# Designing a minibinder against Salmonella inorganic pyrophosphatase

The surface covered by the binder in this study lay on the inorganic pyrophosphatase of Salmonella typhimurium. It comprised an extended segment near the N-terminus, a neighbouring loop and part of a helix near the C-terminus.

Target sequence: SLLNVPAGKELPEDIYVVIEIPANADPIKYEVDKESGALFVDRFMSTAMFYPCNYGYINHTLSLDGDPVDVLVPTPYPLQPGAVIRCRPVGVLKMTDESGEDAKLVAVPHTKLSKEYDHIKDVNDLPELLKAQITHFFEHYKDLEKGKWVKVDGWDNAEAAKAEIVASFERAAKK

Starting minibinder, 78 residues: DDDYRILYFRTDDGRIRGFTLRADGAIDDDDYRELRAYLQRELRAGRLDRRLDRAARIALRFRSKRDFVRALQRALRR

Here is the predicted structure of the unmutated complex.
Amino acid sequence: SLLNVPAGKELPEDIYVVIEIPANADPIKYEVDKESGALFVDRFMSTAMFYPCNYGYINHTLSLDGDPVDVLVPTPYPLQPGAVIRCRPVGVLKMTDESGEDAKLVAVPHTKLSKEYDHIKDVNDLPELLKAQITHFFEHYKDLEKGKWVKVDGWDNAEAAKAEIVASFERAAKK
Amino acid sequence: DDDYRILYFRTDDGRIRGFTLRADGAIDDDDYRELRAYLQRELRAGRLDRRLDRAARIALRFRSKRDFVRALQRALRR
């Protein structure tokens, strides 16, 4: 069951990401239901914008917005919803929306899964176009939704991403 | 489902090591040695909650890795 997926083998550097939305998929917001573990359609997005990257979460974490920590994972091919991928974090995009502070981590496939991402150690090693696409996506994907907005605050490095993983895990453990 | 458990331990350098306890007791040798060592360390330091403390004391009596995991999981169910 997706409910029993661990947060990782060794947080914060060796994590599991549960993928909800494939890279370059139609704008459908899939979400894993926390009670059943089933993949639900949360909504059809109003903007005709593809998600720029596989999008999912780290189980057993609690971000300040009340949901598990969100993670983007670049891969050579789109991942199926419900897939669990072993990753290591390399950066975090910080933003504010109508519900408060938010963060989207970026993690790459762990070296134990693939060596192809070993050269990406920190946020500045990520392709600049990819970072720009992620920024643009989150700044605009809610533009056609009444009362919703996003202000992107900027990118932060791997150490900040790792700190958020540990903090969010500890926050979930105390709940 | 109910028979799966995940145990987390903080490492000396601040990371969090996780171990999945399978219902059938299966575990690889490296994970077994690490899990056993973490349980012994935390037990000696008095850092385990009441349930895990009792479960560790029971499980550490077993020499087989499969019996160790099964005993640990069974004790945590109580």

None of these binders was made or tested, and all structures and binding effects are predictions. Each round mutated the best design so far, called the working design, and compared the variant with it. The starting binder could not be placed reliably on the target.

## Round 1: Y8N and R15Y

The variant carrying Y8N and R15Y showed a loss in predicted affinity. The mutations removed an aromatic ring from the binder's first strand and replaced a positive charge with a ring on its second. Neither design had a dependable binding mode, so contacts could not explain the loss. Both mutations were dropped.

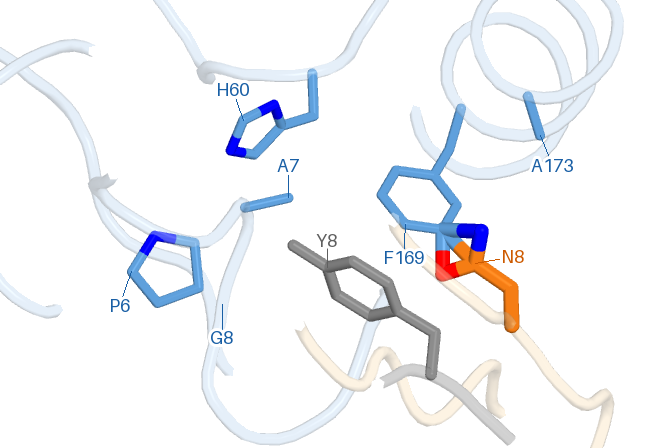
Y8N, with the old side chain in gray, the new one in orange and target residues P6, A7, G8, H60, F169 and A173 in blue. Here and below, any dashes link polar atoms that lie close in one sampled model; the discussion ignores those that don't recur across predictions.

## Round 2: Y8I and R15S

Bearing Y8I and R15S, the binder was predicted to bind less strongly. The same two positions now held a branched hydrocarbon and a small polar group. The placement was again too uncertain to interpret, and the starting sequence remained the working design.

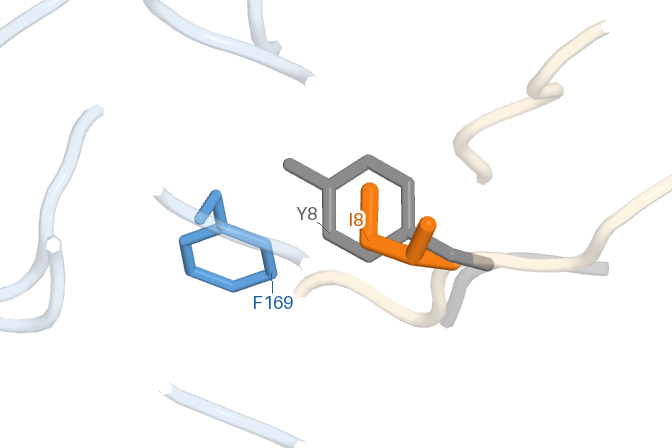
Y8I beside target F169, with the old binder laid onto the new pose.

## Round 3: G18A

For G18A, the computed verdict was a greatly improved binder. The complex now took on a defined arrangement, in which A18, on the binder's second strand, made a backbone-to-backbone hydrogen bond with target K9.

Glycine has the same backbone groups, so the added methyl probably acted through conformation. Glycine is unusually flexible, and alanine may have steadied the strand in a shape suited to pairing with the target. G18A entered the working design.

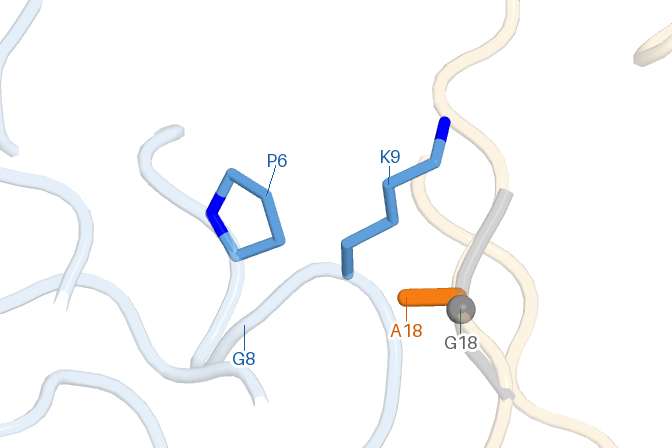
G18A with target P6, G8 and K9.

## Round 4: R51D

Were R51D adopted, the target was expected to be held about as tightly as before. The mutation reversed a charge on the binder's second helix, but neither side chain made a lasting contact with the target, which probably explained the indifference. R51 was retained.

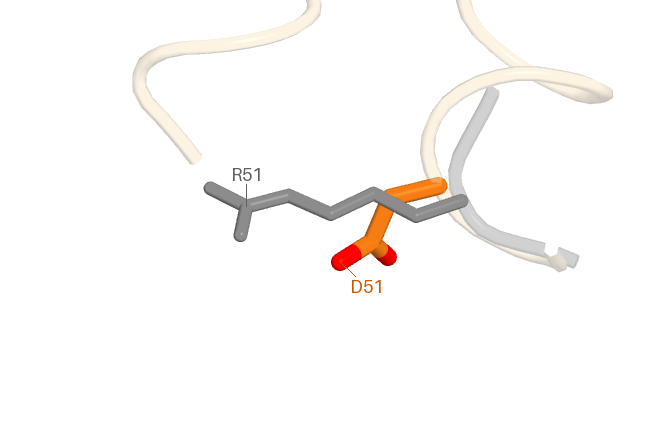
R51D, with no target residue near enough to be drawn.

## Round 5: D12G and L52A

Together, D12G and L52A were predicted to favor complex formation. Neither binder position, 12 in a loop or 52 in the second helix, engaged the target consistently before or after. Elsewhere, target K9 changed its salt-bridge partner from binder D31 to binder E34, on the first helix.

A small adjustment of the binder's fold may have been responsible, although the two mutations' contributions could not be separated. Both were carried forward.

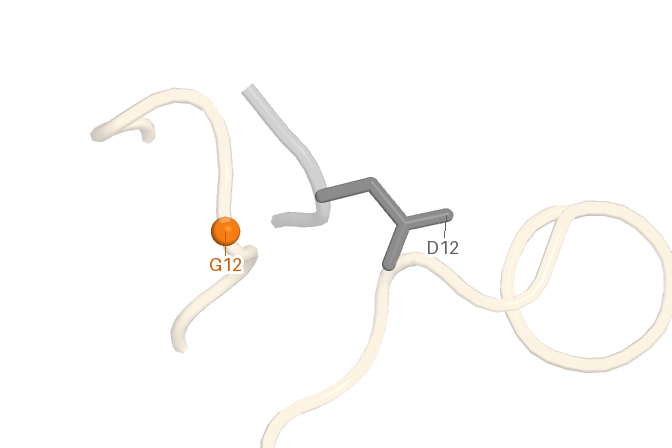
D12G, with no target residue within drawing range.

## Round 6: A18G

Introduced into the working design, A18G produced a large loss in modelled binding. With alanine, the binder's second strand had been hydrogen-bonded to the backbone of target K9; with glycine, the binder could no longer be positioned with any certainty. This reversal supported the reading of round 3 and showed that D12G and L52A could not compensate. A18 stayed.

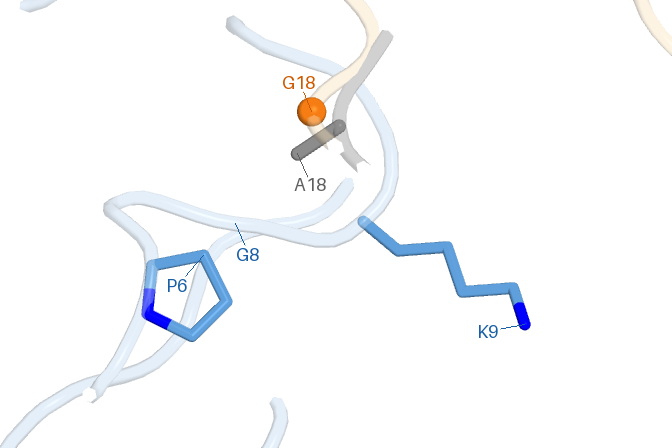
A18G with target P6, G8 and K9.

## Round 7: Y4V and R15E

The variant with Y4V and R15E showed a steep fall in predicted affinity. On the binder's first strand, V4 rested against target N4 as Y4 had. On the second, E15 still touched target E10, but the salt bridge made by R15 gave way to two negative charges side by side. Binder R17 also lost its salt bridge to that glutamate.

Repulsion was the likeliest explanation, though a cost from Y4V could not be excluded. Neither mutation was kept.

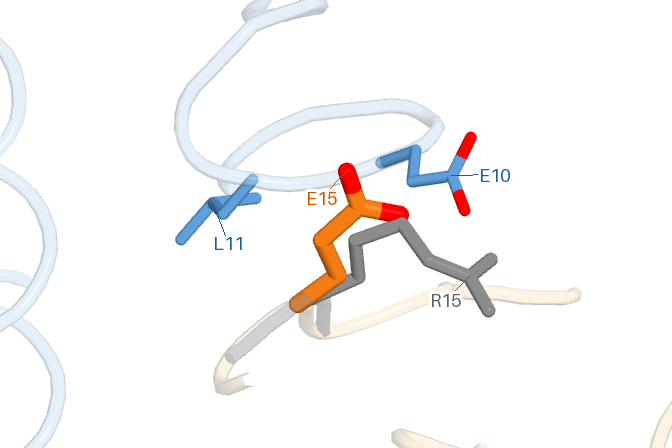
R15E with target E10 and L11.

## Round 8: D2S and I6L

With D2S and I6L, the binder was predicted to bind far less strongly. Its loop position 2 had no persistent target partner in either form. On its first strand, I6 had lain against target N4 and P6, whereas L6 met target H60 and F169 as the binder shifted.

Binder Y8 lost hydrogen bonds to target H60 and the backbone of target A7, and binder I16 left target L11. New contacts, from binder Y8 to target A173 and from binder R17 to the backbone of target K9, apparently did not compensate. Isoleucine branches nearer the backbone than leucine and generally suits strands better, which may have mattered, but I6L was not tried alone. The pair was discarded.

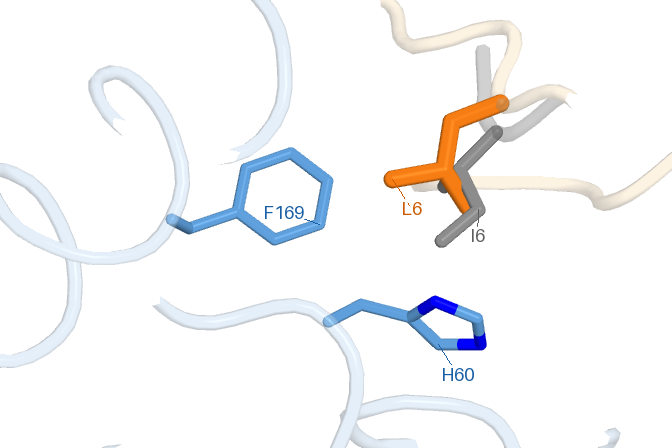
I6L with target H60 and F169, the old binder superimposed on the new pose.

## Round 9: I6D and Y8I

The prediction for I6D with Y8I was a severely impaired binder. No reliable arrangement of the complex remained. On the first strand, aspartate put a charge where the binder had offered a hydrophobic surface to target N4 and P6. Isoleucine lacked both the ring that had met target F169 and the hydroxyl needed for hydrogen bonds to target A7 and H60. Either change could have undone the interface, and both were rejected.

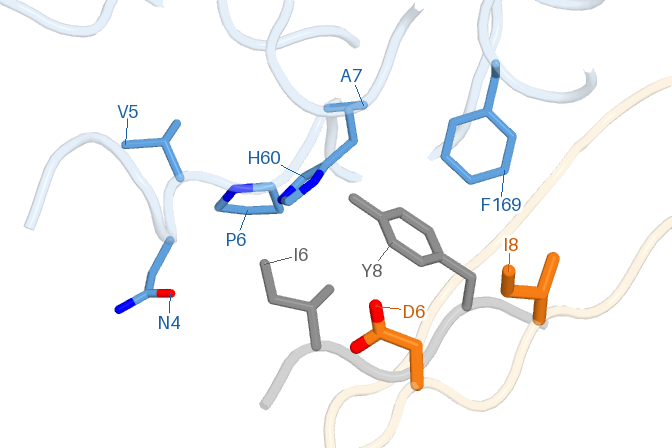
Y8I and I6D with target N4, V5, P6, A7, H60 and F169.

## Round 10: R54L and Q73L

With R54L and Q73L in place, the target was expected to be held more tightly. These positions, on the binder's second and third helices, made no sustained target contact before or after. Binder Y8 gained packing against target P6, while binder Y4 lost its contact with target N4.

Leucine favors helices and might have firmed up the fold, but the contacts offered no clear explanation. Both mutations joined the working design.

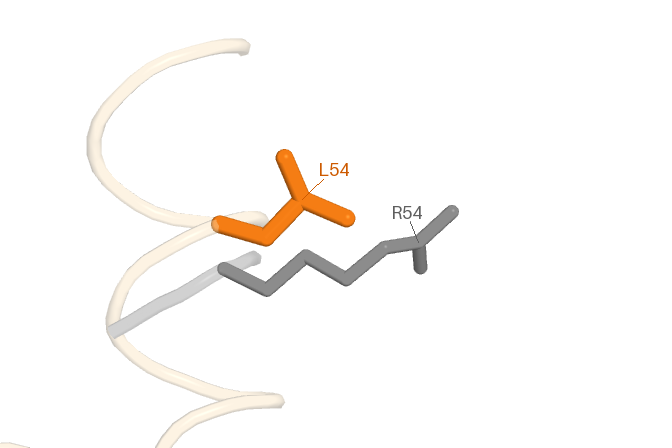
R54L, with no target residue close enough to appear.

## Round 11: Y8H

Y8H was predicted to disfavor complex formation strongly. Binder Y8 had packed against target P6 and F169 while hydrogen-bonding to target H60 and the backbone of target A7. Histidine kept only the F169 contact, and binder I6 exchanged target N4 for H60.

This single mutation isolated the value of the tyrosine. The shorter histidine probably could not reach the polar partners available to a tyrosine hydroxyl. Y8 was retained.

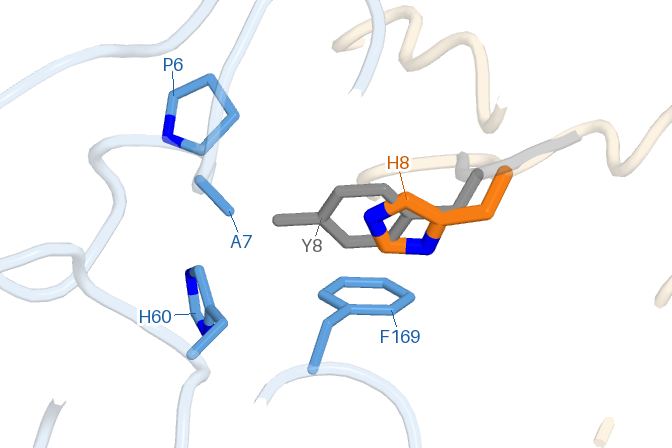
Y8H with target P6, A7, H60 and F169.

## Round 12: R10V and E34H

The variant combining R10V and E34H showed a large loss in computed affinity. R10, on the binder's first strand, had lain against target E170 and formed a salt bridge with it, while binder E34 had paired with target K9. Neither replacement held on to the target.

Binder Y4 regained contact with target N4, and binder R15 found a salt bridge to target E13. These gains seemingly counted for less than the lost charge pairs, and the working design was unchanged.

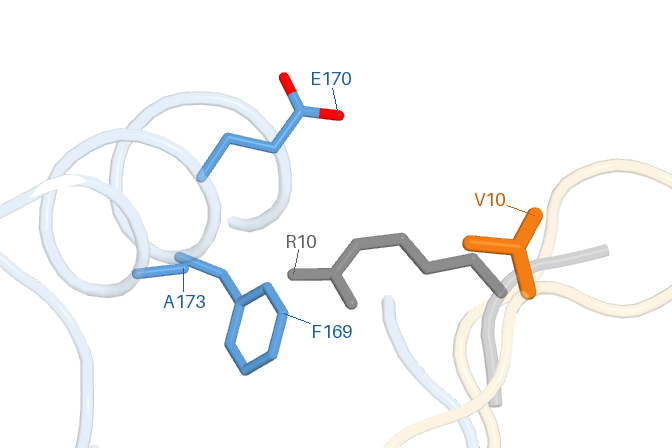
R10V with target F169, E170 and A173.

## Round 13: R10K and E34Y

Bearing R10K and E34Y, the binder was predicted to bind much more weakly. Lysine preserved the salt bridge to target E170 but not arginine's packing, and the uncharged tyrosine gave up the bridge to target K9. In addition, binder I16 parted from target L11, and binder R17 from target E10.

A positive charge at binder position 10 was thus insufficient in this combination, though either mutation might have caused the loss. Both were set aside.

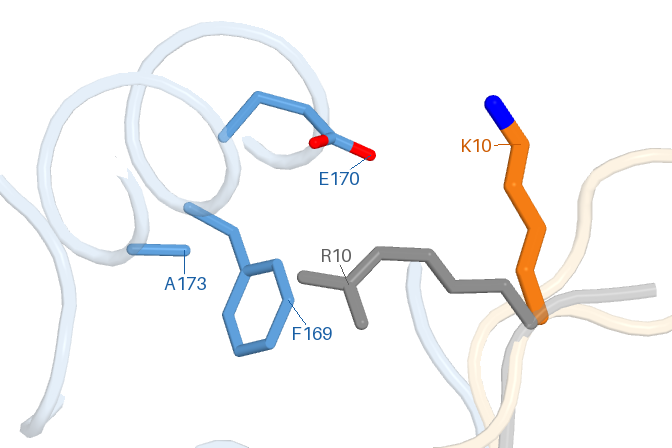
R10K with target F169, E170 and A173.

## Round 14: R17Y and E34D

For R17Y with E34D, the modelled verdict was a much poorer binder. R17, on the binder's second strand, had touched target K9 and E10, forming a salt bridge with E10 despite the nearby positive charge of K9. Tyrosine kept only the packing against E10. Binder D34 remained negative but lost the bridge to target K9, perhaps because aspartate is one methylene shorter.

Binder Y8 also left target P6, while binder Y4 returned to target N4. The loss could not be assigned to one mutation, and neither was kept.

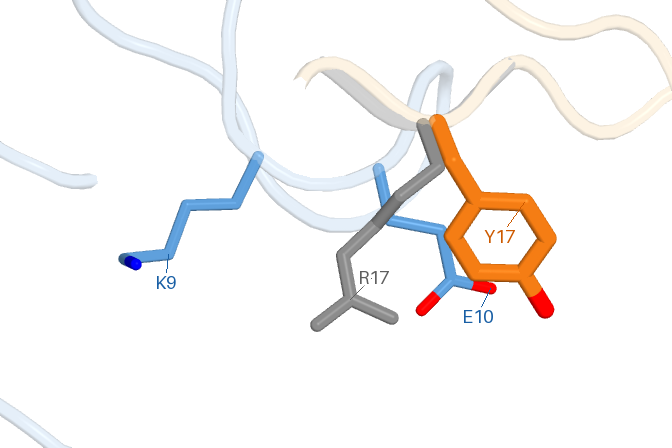
R17Y with target K9 and E10.

## Round 15: Y8R

Were Y8R adopted, the target was expected to be held far more weakly. The tyrosine's contacts with target P6, A7, H60 and F169 gave way to a complex with no trustworthy geometry. A flexible, charged side chain was probably a poor substitute for a flat ring beside proline and phenylalanine. The binder kept Y8.

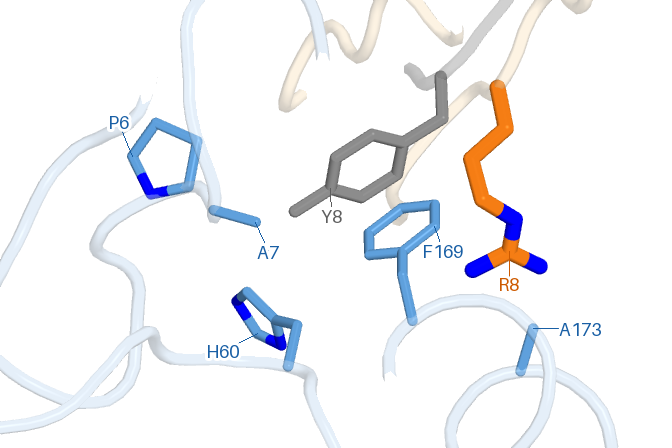
Y8R with target P6, A7, H60, F169 and A173.

## The resulting design

The best design was the one from round 10, carrying D12G, G18A, L52A, R54L and Q73L. It was predicted to bind far better than the starting sequence, with a confidently modelled interface.

Final sequence: DDDYRILYFRTGDGRIRAFTLRADGAIDDDDYRELRAYLQRELRAGRLDRRADLAARIALRFRSKRDFVRALLRALRR

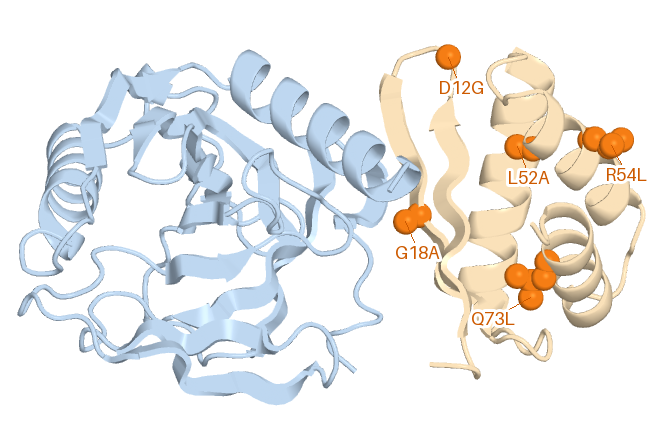
The whole final complex, with the target in pale blue, the binder in pale orange and side chains that differ from the start as orange spheres.

## What this target wants from a binder

The predictions favored a binder strand paired with the target's backbone, joining binder I16 to target L11 and binder A18 to target K9. Alanine was strongly preferred to glycine at position 18. Beside this pairing, they favored tyrosine at binder position 8, packing against target P6 and F169 and hydrogen-bonding to target A7 and H60. Branched hydrophobic side chains completed the patch, with binder I6 against target N4 and P6, and binder I16 against target L11 and F169.

Around this centre, the favored designs offered long, complementary charged side chains: binder R10 for target E170, binder R15 and R17 for target E10, and binder E34 for target K9. The evidence for these, and for I6, came from paired mutations, while I16 was never varied. Some changes away from the interface also helped, presumably indirectly.

The predictions argued against glycine at binder position 18, replacement of binder Y8 or I6, a negative charge facing target E10, and shortening or neutralizing the side chains that formed the salt bridges.